The target was a response regulator receiver protein from Bacteroidota, possibly a single domain of it.

Target sequence: MAITYAPKLRKVRRTPILVVENNPDQWLIIRAALAQSFPEVEPIWKNHPLQVLSFLDECASDSRSIPRLILMEPYLPNRKDGWALLEKIKAHPRYQLIPVVVMSHSEIVEDITEAYSMNIASYITKPTTYHKWVSCFQTLRRYWWEVVSFPTSA

Starting minibinder: QELTIEELKEILKEFVESRKELFEILLENGDSEDDDLLEILISAFLEFMEYFLKYSKDNEPLYKEVKEYEEEFLKEIEKQ

Predicted complex (target, then binder):
């Protein structure tokens, strides 16, 4: 195969997703697993609620830069910080339609129930090994890319 | 929550091995859709490796290992 790889590097644009995670070790795992299992997405990392809100406000001027998905840790670092951020996202007339997947170590039923009451797309308990993270994002890719992302406005 | 050096090396190894296998398949089968997928995979690989280098900068043995994998990968894709 005569691939012209080197001149075409970074030619293909990837789909932006927002990753909200205040722990850089967790971000490394998430970034690696996404790059391995869901390379079509371009993860944009924000580690603080104010950075998230600032980023979303900047996206308001260009619909192509709006993330198609938000992966969110709710403890940022406290539970109240994550719920306050989620409330602000869901109250926003433009951003309320962006699917939010909450990813947390918490298996507490109250956390899960409250998150779904805020109209999130899914609550995922953070996997315990890298391989399980890869499997988790392979599953997300299958449902998100093929089912949720089907163009209805073609 | 905190990643050990052993866990970091396992992540690096699994990531690099999974990418090498896929790249070999795509380079052998070469059609136009595969070219776009290959560019996506290369971009995702390089972006993660650059982040991992920054992440590991205070651990010199780990940094060197990540750097060696990245350099080996770049040599392989440039041969094509």
């Amino acid at each position: 195969m005569a691939i012209t790889y080197a001149p075409k590097l970074r030619k293909v644009r990837r789909t932006p997703i927002l990753v909200v995670e205040n722990n850089p070790d967790q971000w490394l795992i998430i970034r690696a697993a996404l790059a391995q299992s869901f390379p079509e997405v371009e993860p944009i990392w924000k580690n603080h609620p104010l950075q998230v809100l600032s980023f979303l406000d900047e996206c308001a001027s260009d619909s192509r830069s709006i993330p198609r998905l938000i992966l969110m840790e709710p403890y940022l670092p406290n539970r109240k910080d994550g719920w306050a951020l989620l409330e602000k996202i869901k109250a926003h007339p433009r951003y309320q339609l962006i699917p939010v997947v909450v990813m947390s170590h918490s298996e507490i039923v109250e956390d899960i129930t409250e998150a779904y009451s805020m109209n999130i797309a899914s609550y995922i308990t953070k996997p315990t090994t890298y391989h399980k993270w890869v499997s988790c994002f392979q599953t997300l890719r299958r449902y998100w890319w093929e089912v949720v992302s089907f163009p209805t406005s073609a | 929550q905190e990643l050990t050096i052993e866990e970091l090396k396992e992540i690096l190894k699994e990531f690099v091995e999974s990418r090498k296998e896929l790249f070999e398949i795509l380079l052998e089968n070469g059609d136009s859709e595969d070219d776009d997928l290959l560019e996506i995979l290369i971009s995702a690989f390089l972006e993660f490796m650059e982040y991992f280098l920054k992440y590991s900068k205070d651990n010199e043995p780990l940094y060197k290992e990540v750097k060696e994998y990245e350099e080996e990968f770049l040599k392989e894709i440039e041969k094509q």

All the structures and binding outcomes that follow were computed, not measured.

The first mutant, I42R, sent computed binding down sharply. In the binder's second helix, I42 had rested against the target's Y5, and with arginine there the binder could not be placed reliably. A charged side chain was probably a poor substitute for a hydrophobic one against that ring.

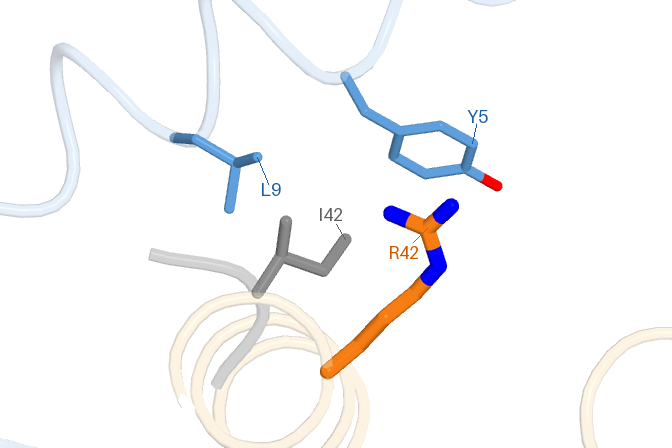
I42R near the target's Y5 and L9, with the old side chain gray, the new one orange and target residues blue. Only one of the repeated predictions is pictured each time, with dashes for its possible hydrogen bonds; a bond that most other predictions lack is treated as absent in the text.

G30L, in a binder loop, was also expected to reduce affinity greatly. G30 had made no lasting contact with the target, yet the mutant had no convincing bound arrangement. Glycine can adopt backbone angles that leucine cannot, so the loop may have needed that freedom.

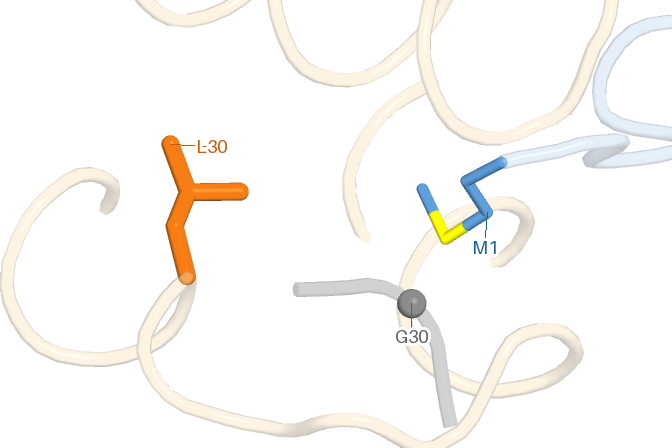
G30L laid onto the earlier design's pose, with the target's M1.

With E14F, in the first helix, computed binding went far down. The glutamate had lain against the target's Y130 and hydrogen-bonded to its H131, whereas the mutant's position on the target was uncertain. A phenylalanine side chain cannot make that bond, which suggested that the polar contact mattered.

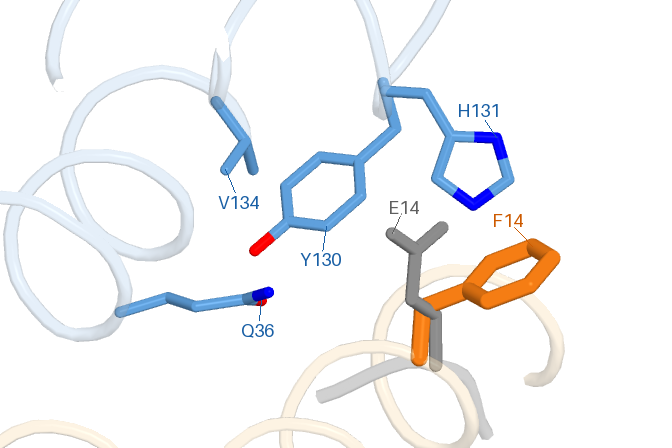
E14F with the target's Q36, Y130, H131 and V134.

E47K, in the second helix, was expected to reduce affinity by a wide margin. E47 had formed a salt bridge with the target's R14 and a backbone hydrogen bond to its R31. Lysine gave no dependable complex, plausibly because it set a positive charge against these arginines.

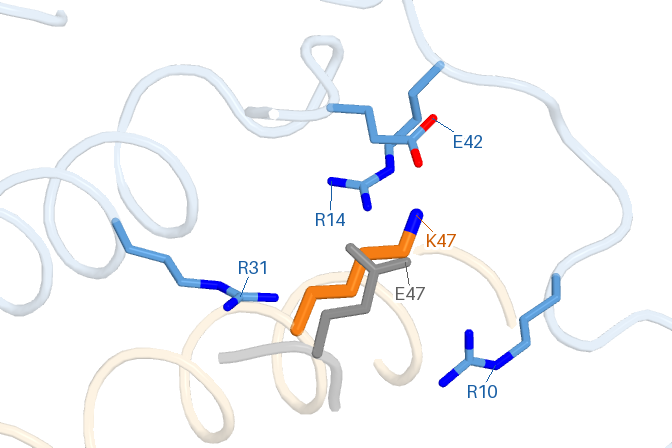
E47K superimposed on the earlier design's pose, with the target's R10, R14, R31 and E42.

Computed binding went down with E78P, in the third helix. Neither residue held a contact with the target, so the cost may have come from proline's tendency to disrupt helices. The starting design remained the current lead.

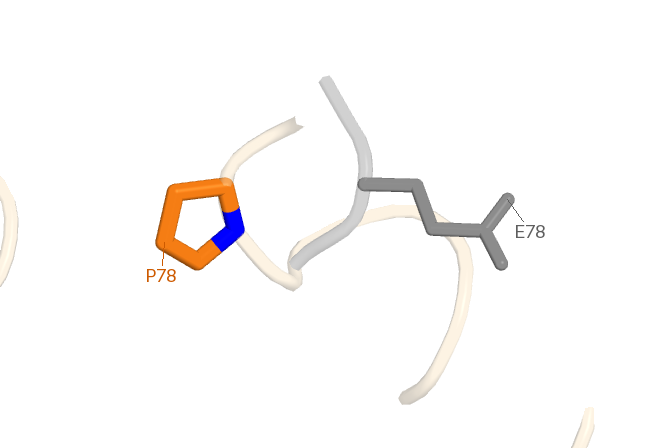
E78P, with the old binder laid onto the new pose and no target residue close enough to draw.

L37R, in the second helix, was expected to enhance affinity, and this mutant became the current lead. The leucine had only grazed the target's E40, and the arginine found no regular partner. A loose attraction to that glutamate was conceivable, but the contacts did not explain the gain.

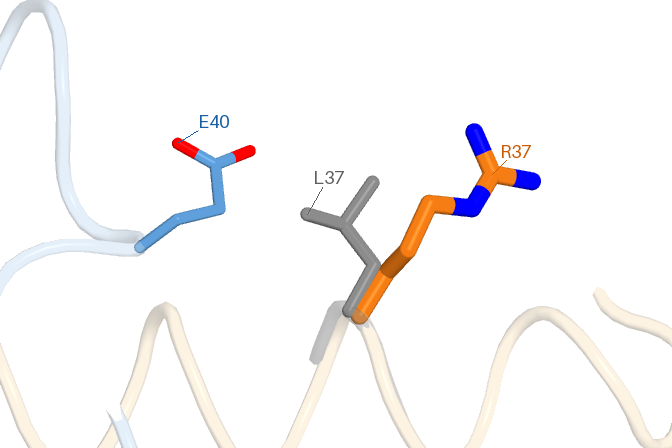
L37R with the target's E40.

On that background, E47D sent computed binding up and was carried forward. Where glutamate had made a salt bridge to the target's R14, aspartate bridged to both R10 and R14. The binder's E50 also paired with R10, and its I42 met the target's L9, although binder I11 left target L28, and binder D36 and I40 left target V12. Taken with the lysine result, this suggested that the site favored a negative charge, best presented on the shorter side chain.

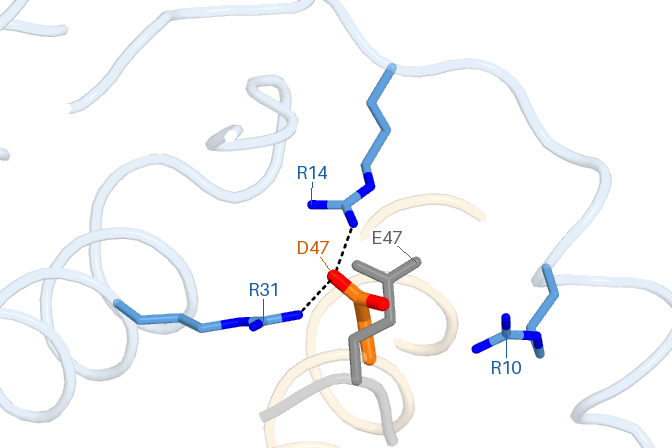
E47D with the target's R10, R14 and R31.

L74F, in the third helix, left computed binding about the same and was not kept. Unlike the leucine, the phenylalanine reached the target's L9, and the binder's D47 gained bonds to target K11 and R31. Those gains may have been offset by the loss of a hydrogen bond from binder S18 to target Q36 and of the bridge from binder E50 to target R10.

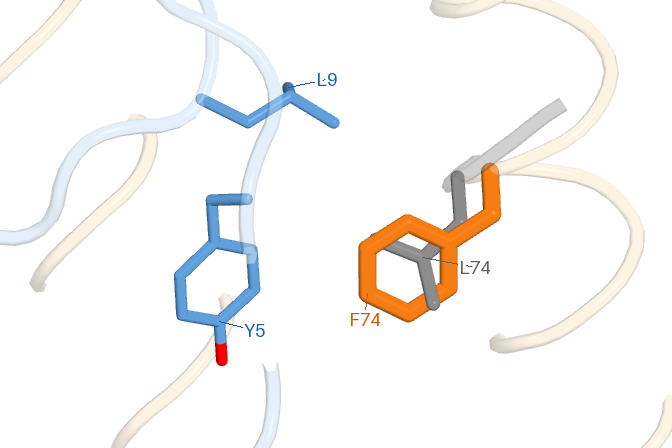
L74F with the target's Y5 and L9.

E50F, in the second helix, was expected to reduce affinity. The salt bridge to the target's R10 disappeared, and the ring found nothing to settle against, though binder I40 and D47 recovered earlier contacts. Since L74F had lost the same bridge at no net cost, an unpartnered hydrophobic ring may have been part of the problem.

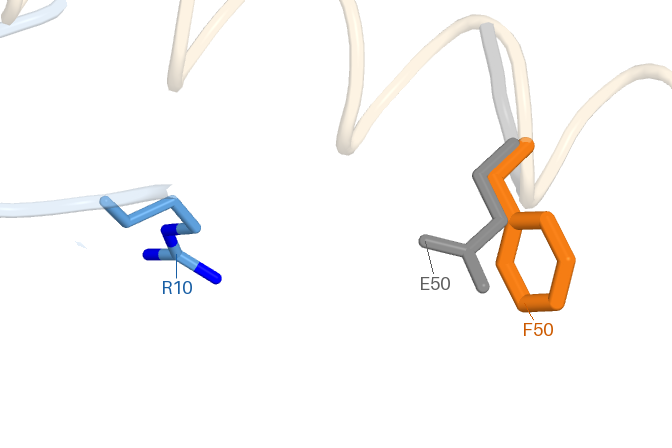
E50F with the target's R10.

Computed binding also went down with A44N. This alanine in the second helix had nestled against the target's A35 and P39. Asparagine kept A35 and added a hydrogen bond to target R14, but both it and the binder's L41 lost touch with P39, amid other shifts. The larger polar side chain probably fitted this snug spot poorly, despite its new bond.

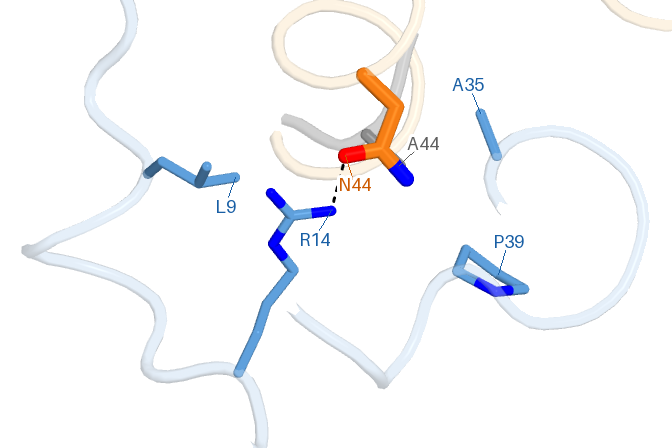
A44N with the target's L9, R14, A35 and P39.

S18H, in the first helix, was expected to reduce affinity as well. Histidine still touched the target's Q36 but lacked serine's hydrogen bond to it. Several contacts formed elsewhere, while binder E50 let go of target R10. The bulkier ring may have nudged the binder into a less favorable position.

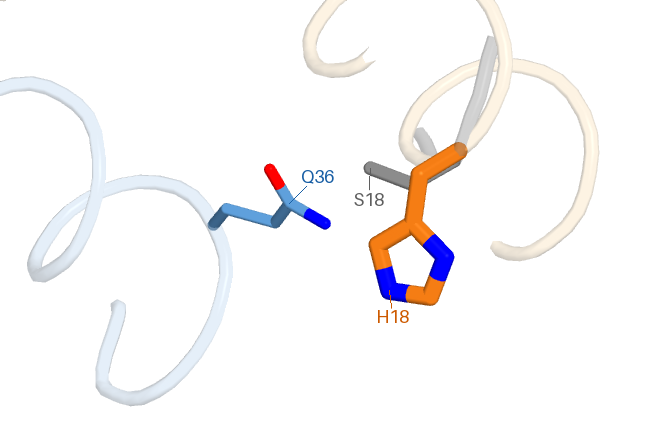
S18H with the target's Q36.

The next mutant combined A44S and Y51F in the second helix, and computed binding went up. Both changes joined L37R and E47D in the current lead. Serine stayed against the target's P39, as asparagine had not, but gave up A35. Phenylalanine kept tyrosine's contacts with the target's W27, L28 and R31, suggesting that the hydroxyl was dispensable. Binder I40 returned to target V12, while the binder lost its S18 hydrogen bond, its E50 salt bridge and the contact of L41 with target P39. Neither change was tried alone, so the gain could not be assigned to either.

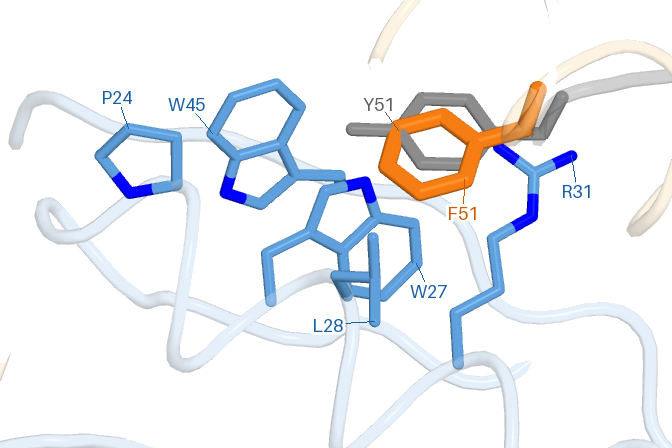
Y51F with the target's P24, W27, L28, R31 and W45.

Q1S made little difference to computed binding and was set aside. At the binder's N-terminus, glutamine had merely brushed the target's N23, D25 and H105, and serine brushed only D25. Such faint contacts probably contributed little either way.

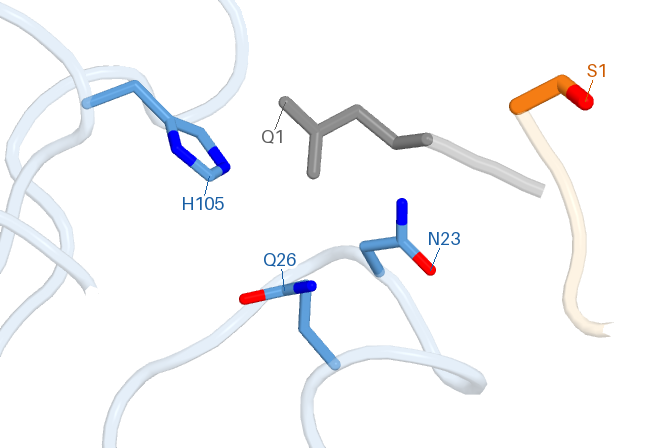
Q1S with the target's N23, Q26 and H105.

With L53F, in the second helix, computed binding went down steeply. Neither side chain engaged the target consistently. However, the binder's D47 now lay near the like-charged target E42, and its R19 gained a hydrogen bond to the backbone of target A35. The larger ring may have disturbed the binder's own packing and shifted the interface, though the contacts did not clearly account for so large a loss.

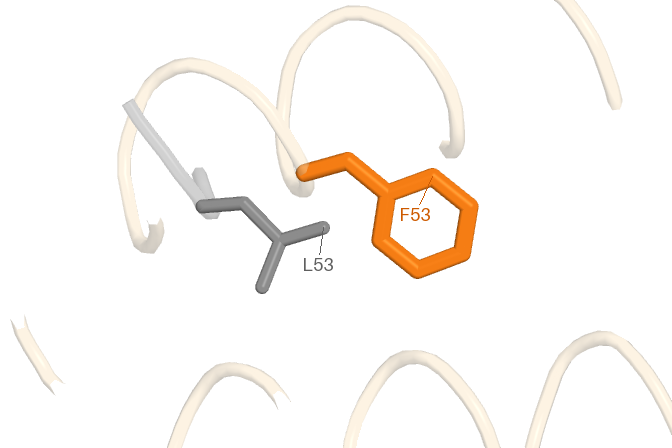
L53F, with no target residue near enough to draw.

E39Y, also in the second helix, was expected to enhance affinity and entered the current lead. Glutamate had touched only the target's V12, whereas tyrosine lay against A2, I3 and the loop residues L9, R10, K11 and V12. Nearby, binder D35 met target L9, binder D36 formed a salt bridge with target R10, and binder I42 reached target A2. The broad ring seemed to give the target's N-terminal stretch a surface to gather around, suiting both its hydrophobic residues and the carbon stems of its arginine and lysine.

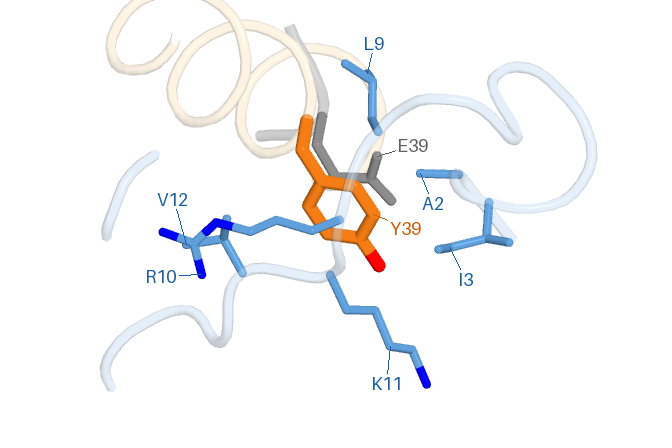
E39Y with the target's A2, I3, L9, R10, K11 and V12.

L74I was expected to leave affinity essentially unchanged and was not adopted. By then the binder's L74 leaned on the target's Y5, and isoleucine did the same, as one might expect of a similarly sized hydrophobic residue.

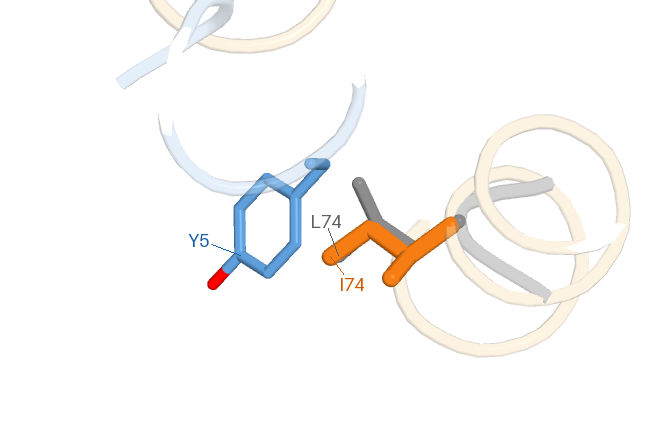
L74I with the target's Y5.

The best design overall therefore carried L37R, E39Y, A44S, E47D and Y51F. Its computed binding was far above that of the start, and its interface was predicted with confidence.

Final sequence: QELTIEELKEILKEFVESRKELFEILLENGDSEDDDRLYILISSFLDFMEFFLKYSKDNEPLYKEVKEYEEEFLKEIEKQ

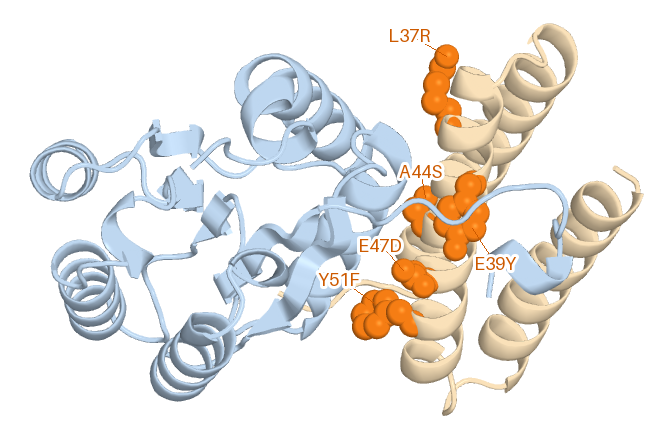
The whole final complex, with the target pale blue, the binder pale orange and the side chains that differ from the start as orange spheres.

So what did this target want? The predictions favored a binder whose second helix offered tyrosine at 39 to the target's N-terminal stretch, a small residue at 44 to its P39, aspartate at 47 to its R14, and an aromatic ring at 51 to its W27, L28 and R31. They also favored keeping a hydrophobic residue at binder position 42 and a hydrogen-bonding glutamate at 14, and they preferred arginine at 37 for unclear reasons. The binder's L3, L8, I11, F15, F48, F52 and Y55 supplied much of the remaining modelled packing, though none was varied.

The predictions disfavored positive charge at binder positions 42 and 47, asparagine at 44, histidine at 18, and phenylalanine in place of the glutamates at 14 and 50. They also argued against treating residues without target contacts as free to change, since G30L, L53F and E78P all lowered computed binding, perhaps by disturbing the binder's own fold.